Designing a nanobody against an Opitutae acyl carrier protein

Acidic side chains sit right beside exposed leucines and valines at this site on the acyl carrier protein from Opitutae. That poses a chemical problem: covering hydrophobic surface is generally favorable, but taking water away from the neighboring carboxylates is costly.

Target sequence: MTIEQFVSVFAGALDGVKPGELCADTAFKKLPTWDSLAILTVTDAIEVEFSVLLTKTDFAAAETIQDLYEVVKTKKG

Starting nanobody: DVQLQESGGGLVQAGGSLRLSCAASGSIDSILKVGWWRQAPGKEREFVARILVGKPPRLADSVKGRFTISIDSAENTLALQMNRLKPEDTAVYYCFALDDRPYWGQGTQVTVSS

Backbone model:
């Protein structure tokens, strides 16, 4: 998977986010829409699209979408 | 802690059907997400289907239209109905629950012969 695909899946899981509005450097925790529902929907989208399970610890350690992408790449092997 | 136990696996000819069941120790209706993953020999474990509280079920593209996921509240089980099975569906199938953390069953073998 590419970083572009990952950003697209991430953004698609969030309500009120338009295509292209986010990039790899986005500090997603600072988004006004970032809450417990956003964590659930992003986690679910990554599971469905990439067959990777993310934990609360994974989200806590990541600041940008790029950070989360690296976690997902590591878990895929 | 959530305990999960799969059943219903076996050997079936291509084109056939199987129904997998997963018994849960707690109320399955209260678990945030329940689902099925599978692992074929030599491959990574892959997503098959899930039910997320308050949302329609989702299935992987490779099984969409052939598999159905459901909860039987009376039996407190998660089910995977697998129709029109193909040899490429051969795998160990794992029940999955996400509550405070992910929980996995021990797996049930499904083998589809040509």

All structures and binding effects here were computed, and none has been tested by experiment. Numbering runs sequentially along each chain rather than following an antibody scheme, and every mutation is in the nanobody.

In the starting model, nanobody Lys33, Arg50 and Arg58 formed salt bridges with a target helix carrying Asp44, Glu47 and Glu49, while nanobody Leu32 and Leu52 touched target Leu40. In the adjoining target loop, Leu53 lay against the nanobody's Trp37, Phe96 and Trp104, and Ser51 shared a backbone hydrogen bond with its Phe47.

The first design combined L52P in CDR2 with F96W in CDR3. Leu52 had rested against target Leu40 and Asp44, and Phe96 against target Leu53. Predicted affinity decreased sharply, and no reliable binding pose emerged. Proline may have distorted the loop, or tryptophan may have been too bulky, but the effects could not be separated.

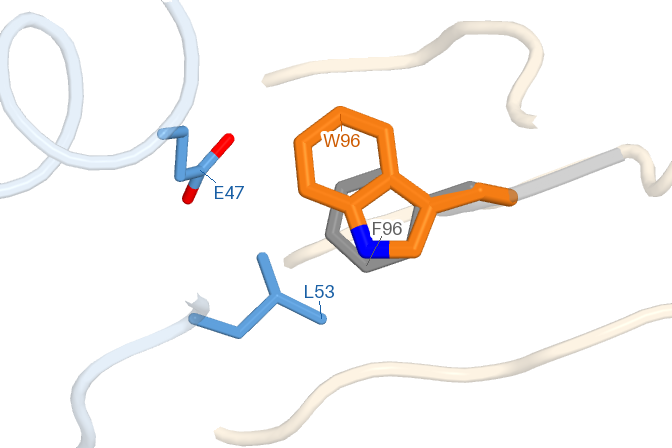
F96W overlaid on the earlier pose near target Glu47 and Leu53, with the old side chain gray, the new one orange and target residues blue. Dashes in these pictures mark polar contacts in a single prediction; the text goes by what most predictions agree on, which may be fewer bonds.

L98D and D99S changed adjacent CDR3 residues, neither of which had touched the target consistently. The pair was predicted to destabilize the complex. The nanobody's placement became uncertain, and the contacts offered no explanation.

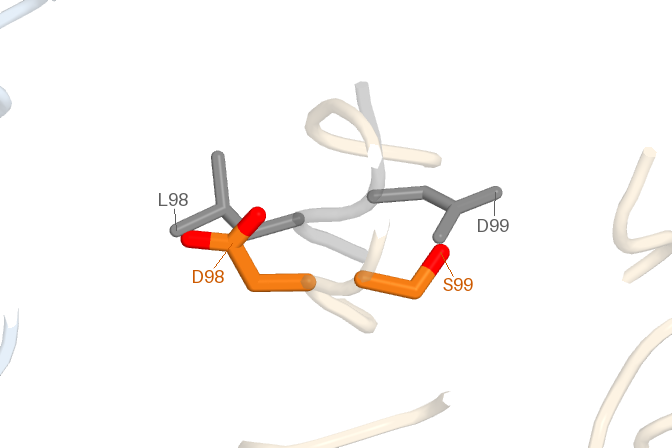
L98D and D99S, with no target residue close enough to draw.

Another design on the starting sequence paired L32R in CDR1 with F96L, replacing residues that touched target Leu40 and Leu53, respectively. Predicted affinity decreased, with no dependable pose. A charge beside one leucine or a smaller side chain against the other could have been responsible.

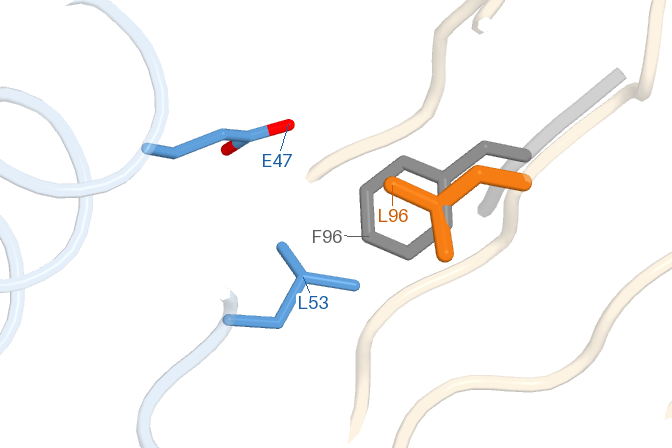
F96L beside target Glu47 and Leu53.

R50Y replaced the CDR2 arginine that formed a salt bridge with target Asp44. This was predicted to destabilize the complex severely. The model could not place the nanobody with confidence, plausibly because tyrosine can donate a hydrogen bond but cannot balance a carboxylate's charge.

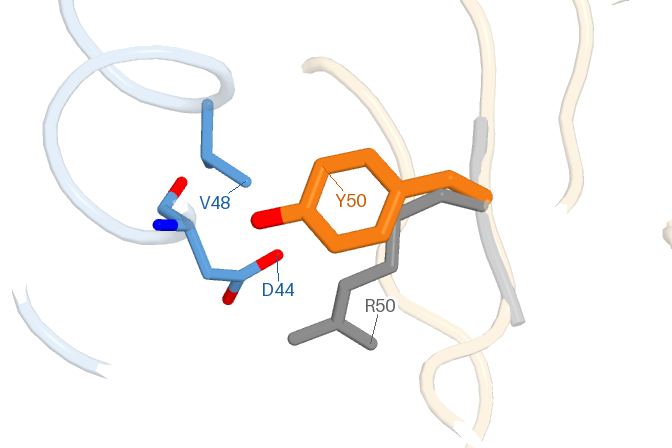
R50Y overlaid on the earlier pose near target Asp44 and Val48.

In CDR1, K33Y exchanged the lysine that bridged target Asp44 and Glu47 for an aromatic ring. A large decrease in predicted affinity followed, and the binding geometry was unresolved. Those acids lie about a helical turn apart and probably benefited from a positive charge between them.

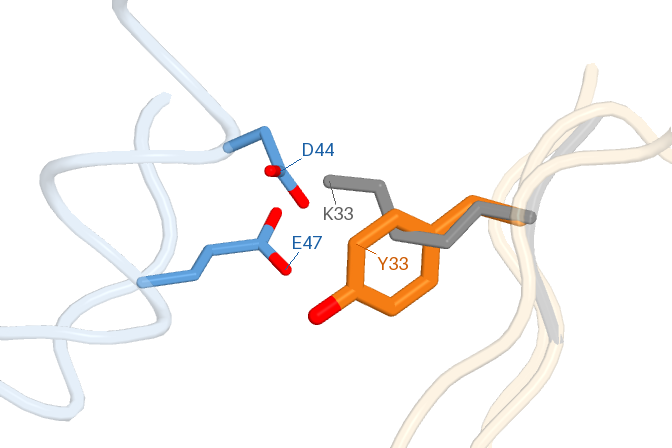
K33Y overlaid on the earlier pose near target Asp44 and Glu47.

P102Q altered a CDR3 proline that had no lasting contact with the target. Predicted affinity increased, and this design replaced the starting sequence as the current lead. Gln102 lay against target Leu53 and hydrogen bonded to the backbone of target Leu54, while framework Phe47 gained contact with target Glu47. Glutamine's reach and polar tip likely helped it engage the target loop.

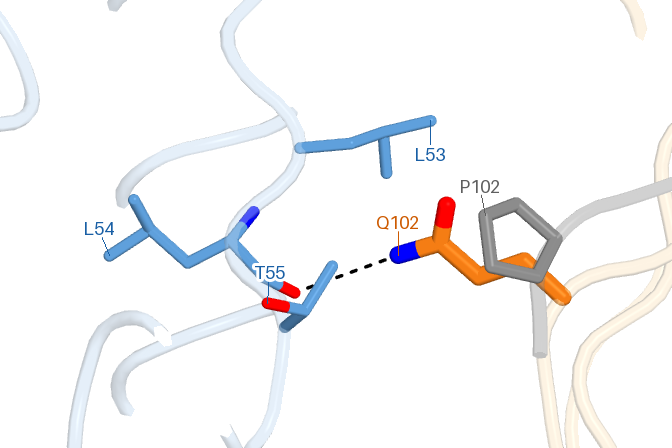
P102Q beside target Leu53, Leu54 and Thr55.

On that background, K33W and R50Y together replaced the lysine paired with target Asp44 and Glu47 and the arginine paired with Asp44. Predicted affinity fell steeply, and no trustworthy pose remained. As with the single mutations, aromatic rings seemed poor substitutes for charges facing this helix.

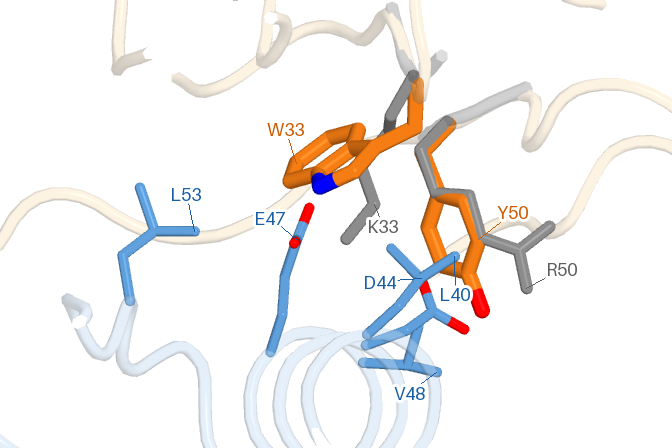
K33W and R50Y overlaid on the earlier pose, with target residues including Asp44 and Glu47.

R58N came with Q102Y. In the current lead, CDR2 Arg58 touched target Val48 and paired with Glu49, while Gln102 met target Leu53 and the Leu54 backbone. The combination was predicted to destabilize the complex greatly. Its pose was uncertain, and losing either the salt bridge or the glutamine's hydrogen bond might have contributed.

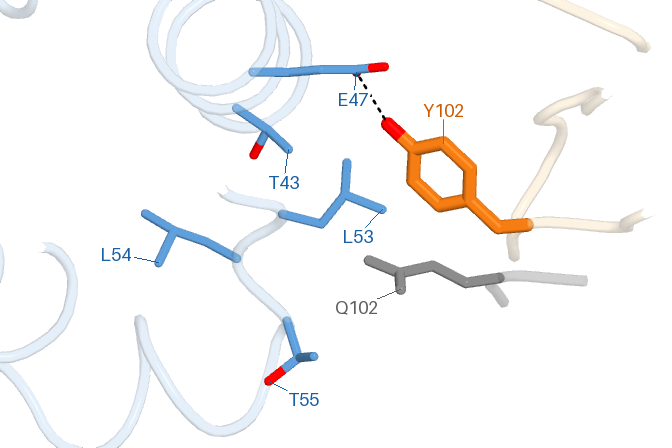
Q102Y with nearby target residues, including Leu53, Leu54 and Thr55.

K33F and L52Q changed the lysine bridging target Asp44 and Glu47 and the leucine lying on target Leu40 and Asp44. Predicted affinity decreased markedly, leaving no clear binding arrangement. The lost charge was a likely cause given K33Y, although a polar glutamine beside Leu40 may have added to the cost.

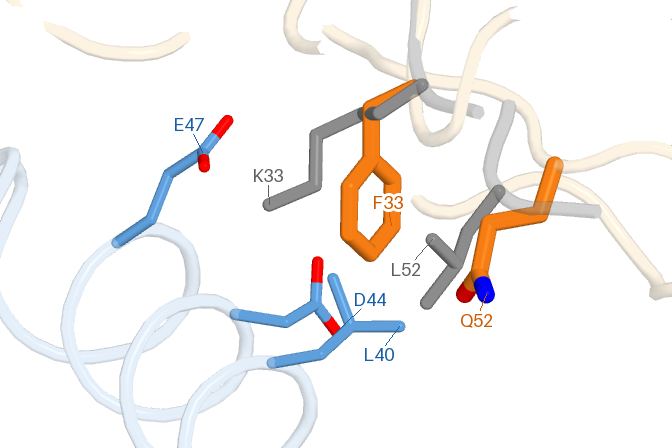
K33F and L52Q overlaid on the earlier pose near target Leu40, Asp44 and Glu47.

L98F enlarged a CDR3 side chain that only grazed target Leu40. It was predicted to stabilize the complex and joined P102Q in the current lead. Phe98 still only brushed Leu40, while nanobody Trp37 lost a contact with target Val52 and Gln102 lost its hydrogen bond to target Leu54. The contacts did not explain the gain, but they suggested that this hydrogen bond was dispensable.

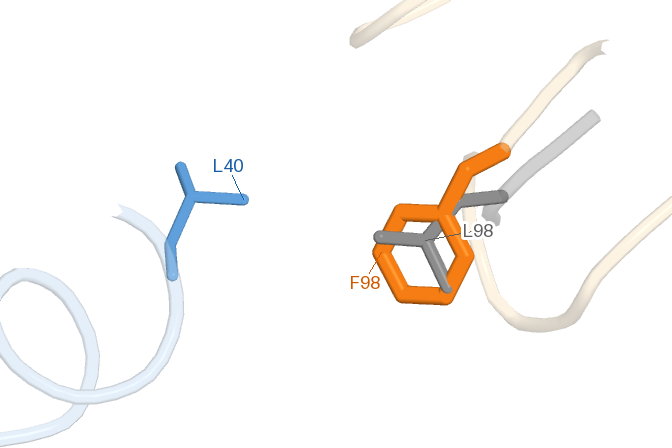
L98F beside target Leu40.

I31L and V34I were conservative CDR1 mutations at positions with no persistent target contact. Predicted affinity increased, so both were carried forward. Neither new residue engaged the target steadily, but nanobody Phe98 now settled against target Leu40 as Leu32 let go of it. The pair may have acted indirectly, by adjusting how the nanobody's loops packed.

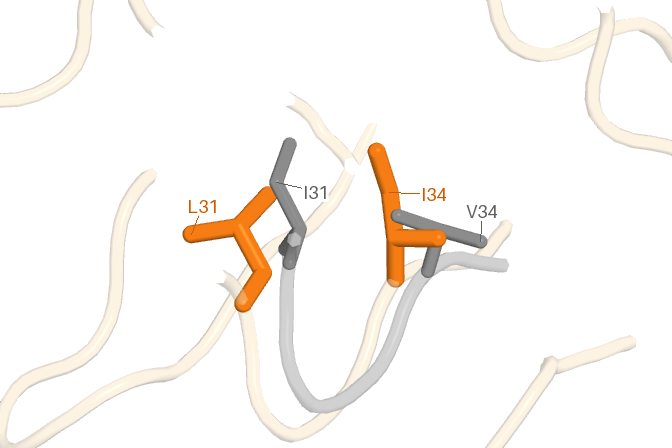
I31L and V34I, with no target residue near enough to show.

F96K put a charge in place of the ring resting on target Leu53. The result was a large decrease in predicted affinity. Lys96 did form a salt bridge with target Glu47, nanobody Lys55 formed one with target Asp15, and Leu32 returned to target Leu40. However, both position 96 and Trp37 lost contact with target Leu53, and Phe47 lost its contact with target Glu47 and its backbone hydrogen bond to Ser51. The added ion pairs apparently could not repay the disrupted packing.

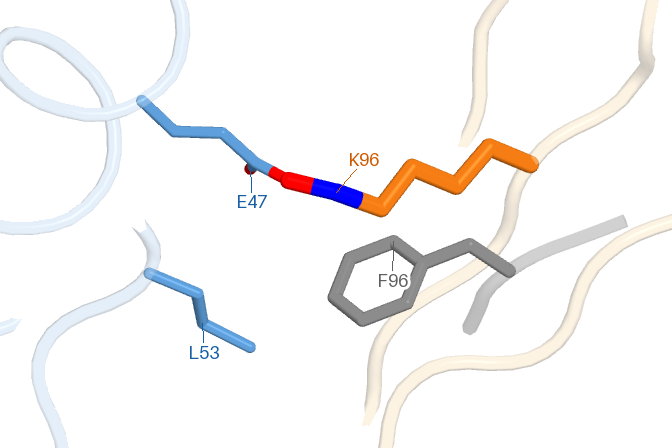
F96K beside target Glu47 and Leu53.

R50Q substituted a neutral amide for the arginine that lay against target Asp44 and paired with its charge. This was predicted to destabilize the complex strongly. No convincing pose was found, suggesting that polarity alone was insufficient here.

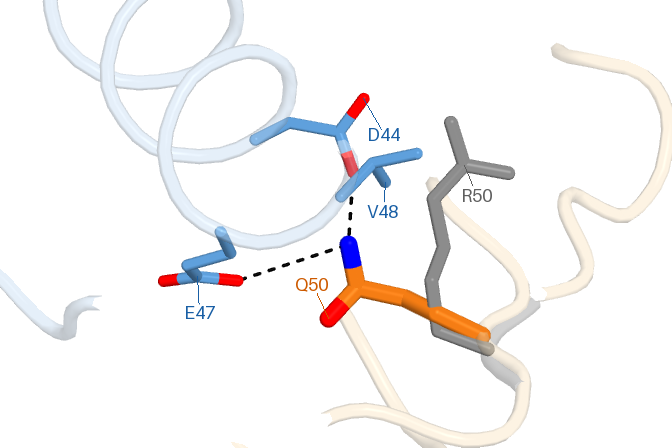
R50Q near target Asp44, Glu47 and Val48.

R50K and F96Y swapped the partners of target Asp44 and Leu53, respectively, for close chemical relatives. Predicted affinity dropped sharply, and the pose was ill defined. Lysine may have lacked arginine's reach and geometry, or tyrosine's hydroxyl may have fitted poorly beside Leu53. Neither mutation was tried alone.

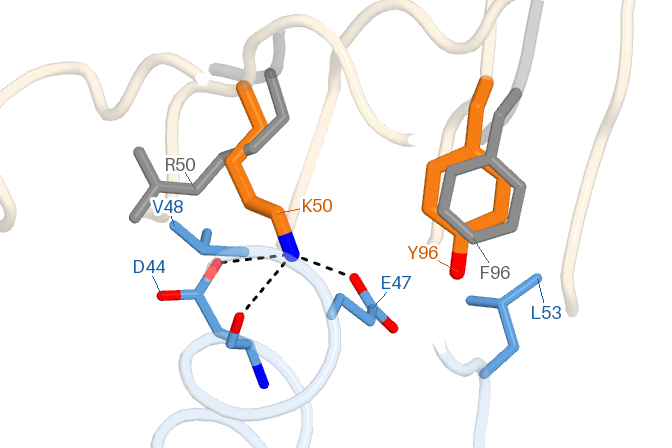
R50K and F96Y near target Asp44, Glu47, Val48 and Leu53.

With R50L, the arginine paired with target Asp44 became a hydrophobic residue. Predicted affinity was far below that of the current lead. The nanobody had no reliable placement, consistent with leucine offering the carboxylate neither a countercharge nor a hydrogen bond.

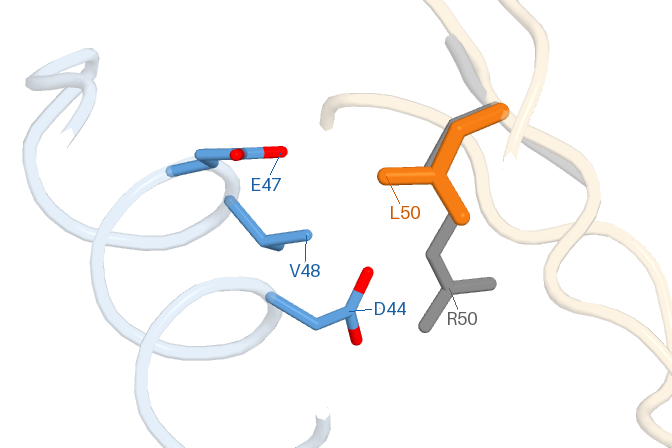
R50L near target Asp44, Glu47 and Val48.

R58W replaced the arginine paired with target Glu49. The mutation was predicted to destabilize the complex substantially. Trp58 lay against target Val48, but the salt bridge was gone, as was the contact between nanobody Phe47 and target Glu47. Hydrophobic contact here seemed to be worth less than charge pairing.

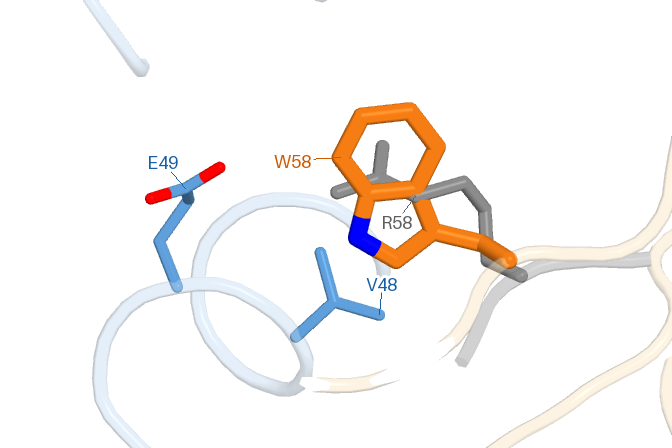
R58W beside target Val48 and Glu49.

Q102H introduced an imidazole ring where glutamine touched target Leu53. Predicted affinity decreased. His102 kept that contact and nanobody Trp37 regained target Val52, so the contacts gave no clear reason for the loss.

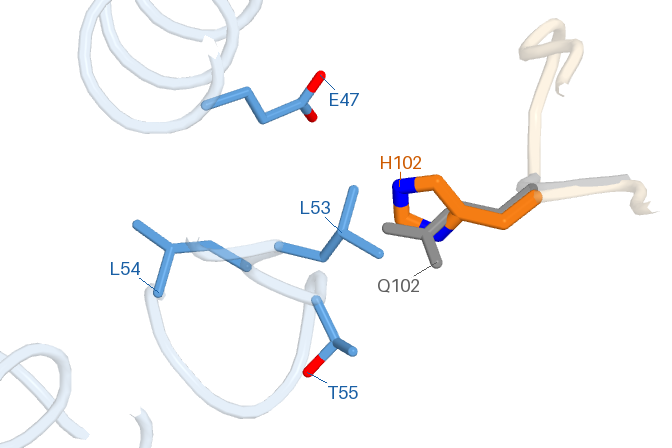
Q102H near target Glu47, Leu53, Leu54 and Thr55.

L52E placed a carboxylate where leucine had met target Leu40 and Asp44. Predicted affinity decreased greatly, with no well-defined pose. Glutamate would probably be repelled by Asp44 and cover Leu40 poorly.

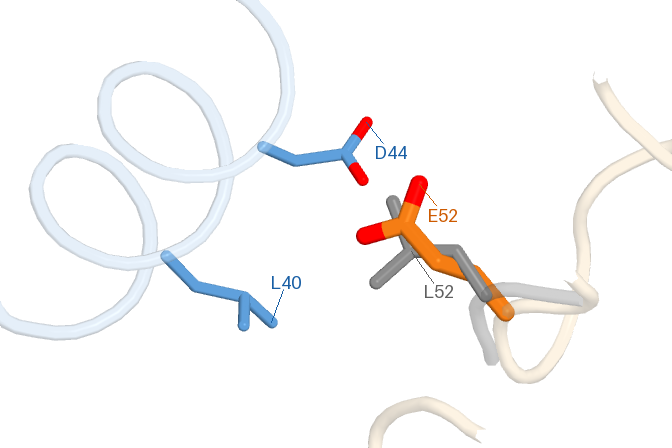
L52E overlaid on the earlier pose near target Leu40 and Asp44.

The best design overall carried I31L, V34I, L98F and P102Q. Its interface was modeled with confidence, and its predicted affinity was far higher than that of the starting nanobody.

Final nanobody: DVQLQESGGGLVQAGGSLRLSCAASGSIDSLLKIGWWRQAPGKEREFVARILVGKPPRLADSVKGRFTISIDSAENTLALQMNRLKPEDTAVYYCFAFDDRQYWGQGTQVTVSS

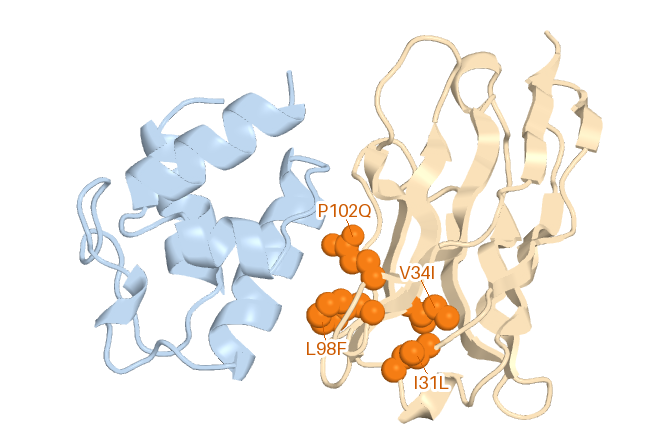
The final complex, with the target pale blue, the nanobody pale orange and side chains that differ from the start as orange spheres.

Against this target, the predictions favor positive side chains facing the acidic helix: nanobody Lys33 for target Asp44 and Glu47, Arg50 for Asp44, and Arg58 for Glu49. Beside these they favor hydrophobic cover, with nanobody Trp37, Phe96 and Trp104 around target Leu53, Leu52 and Phe98 on target Leu40, and Phe47 across target Glu47, Val48 and Ser51. Glutamine at nanobody position 102, also against Leu53, is preferred to proline or histidine, and Leu31 with Ile34 is favored as a pair despite making no steady contact.

The predictions argue against replacing those positive residues with neutral ones, placing an acid at position 52, or trading the Phe96 ring for an extra salt bridge. They favor a binder that matches the helix's charges while keeping the neighboring leucines covered.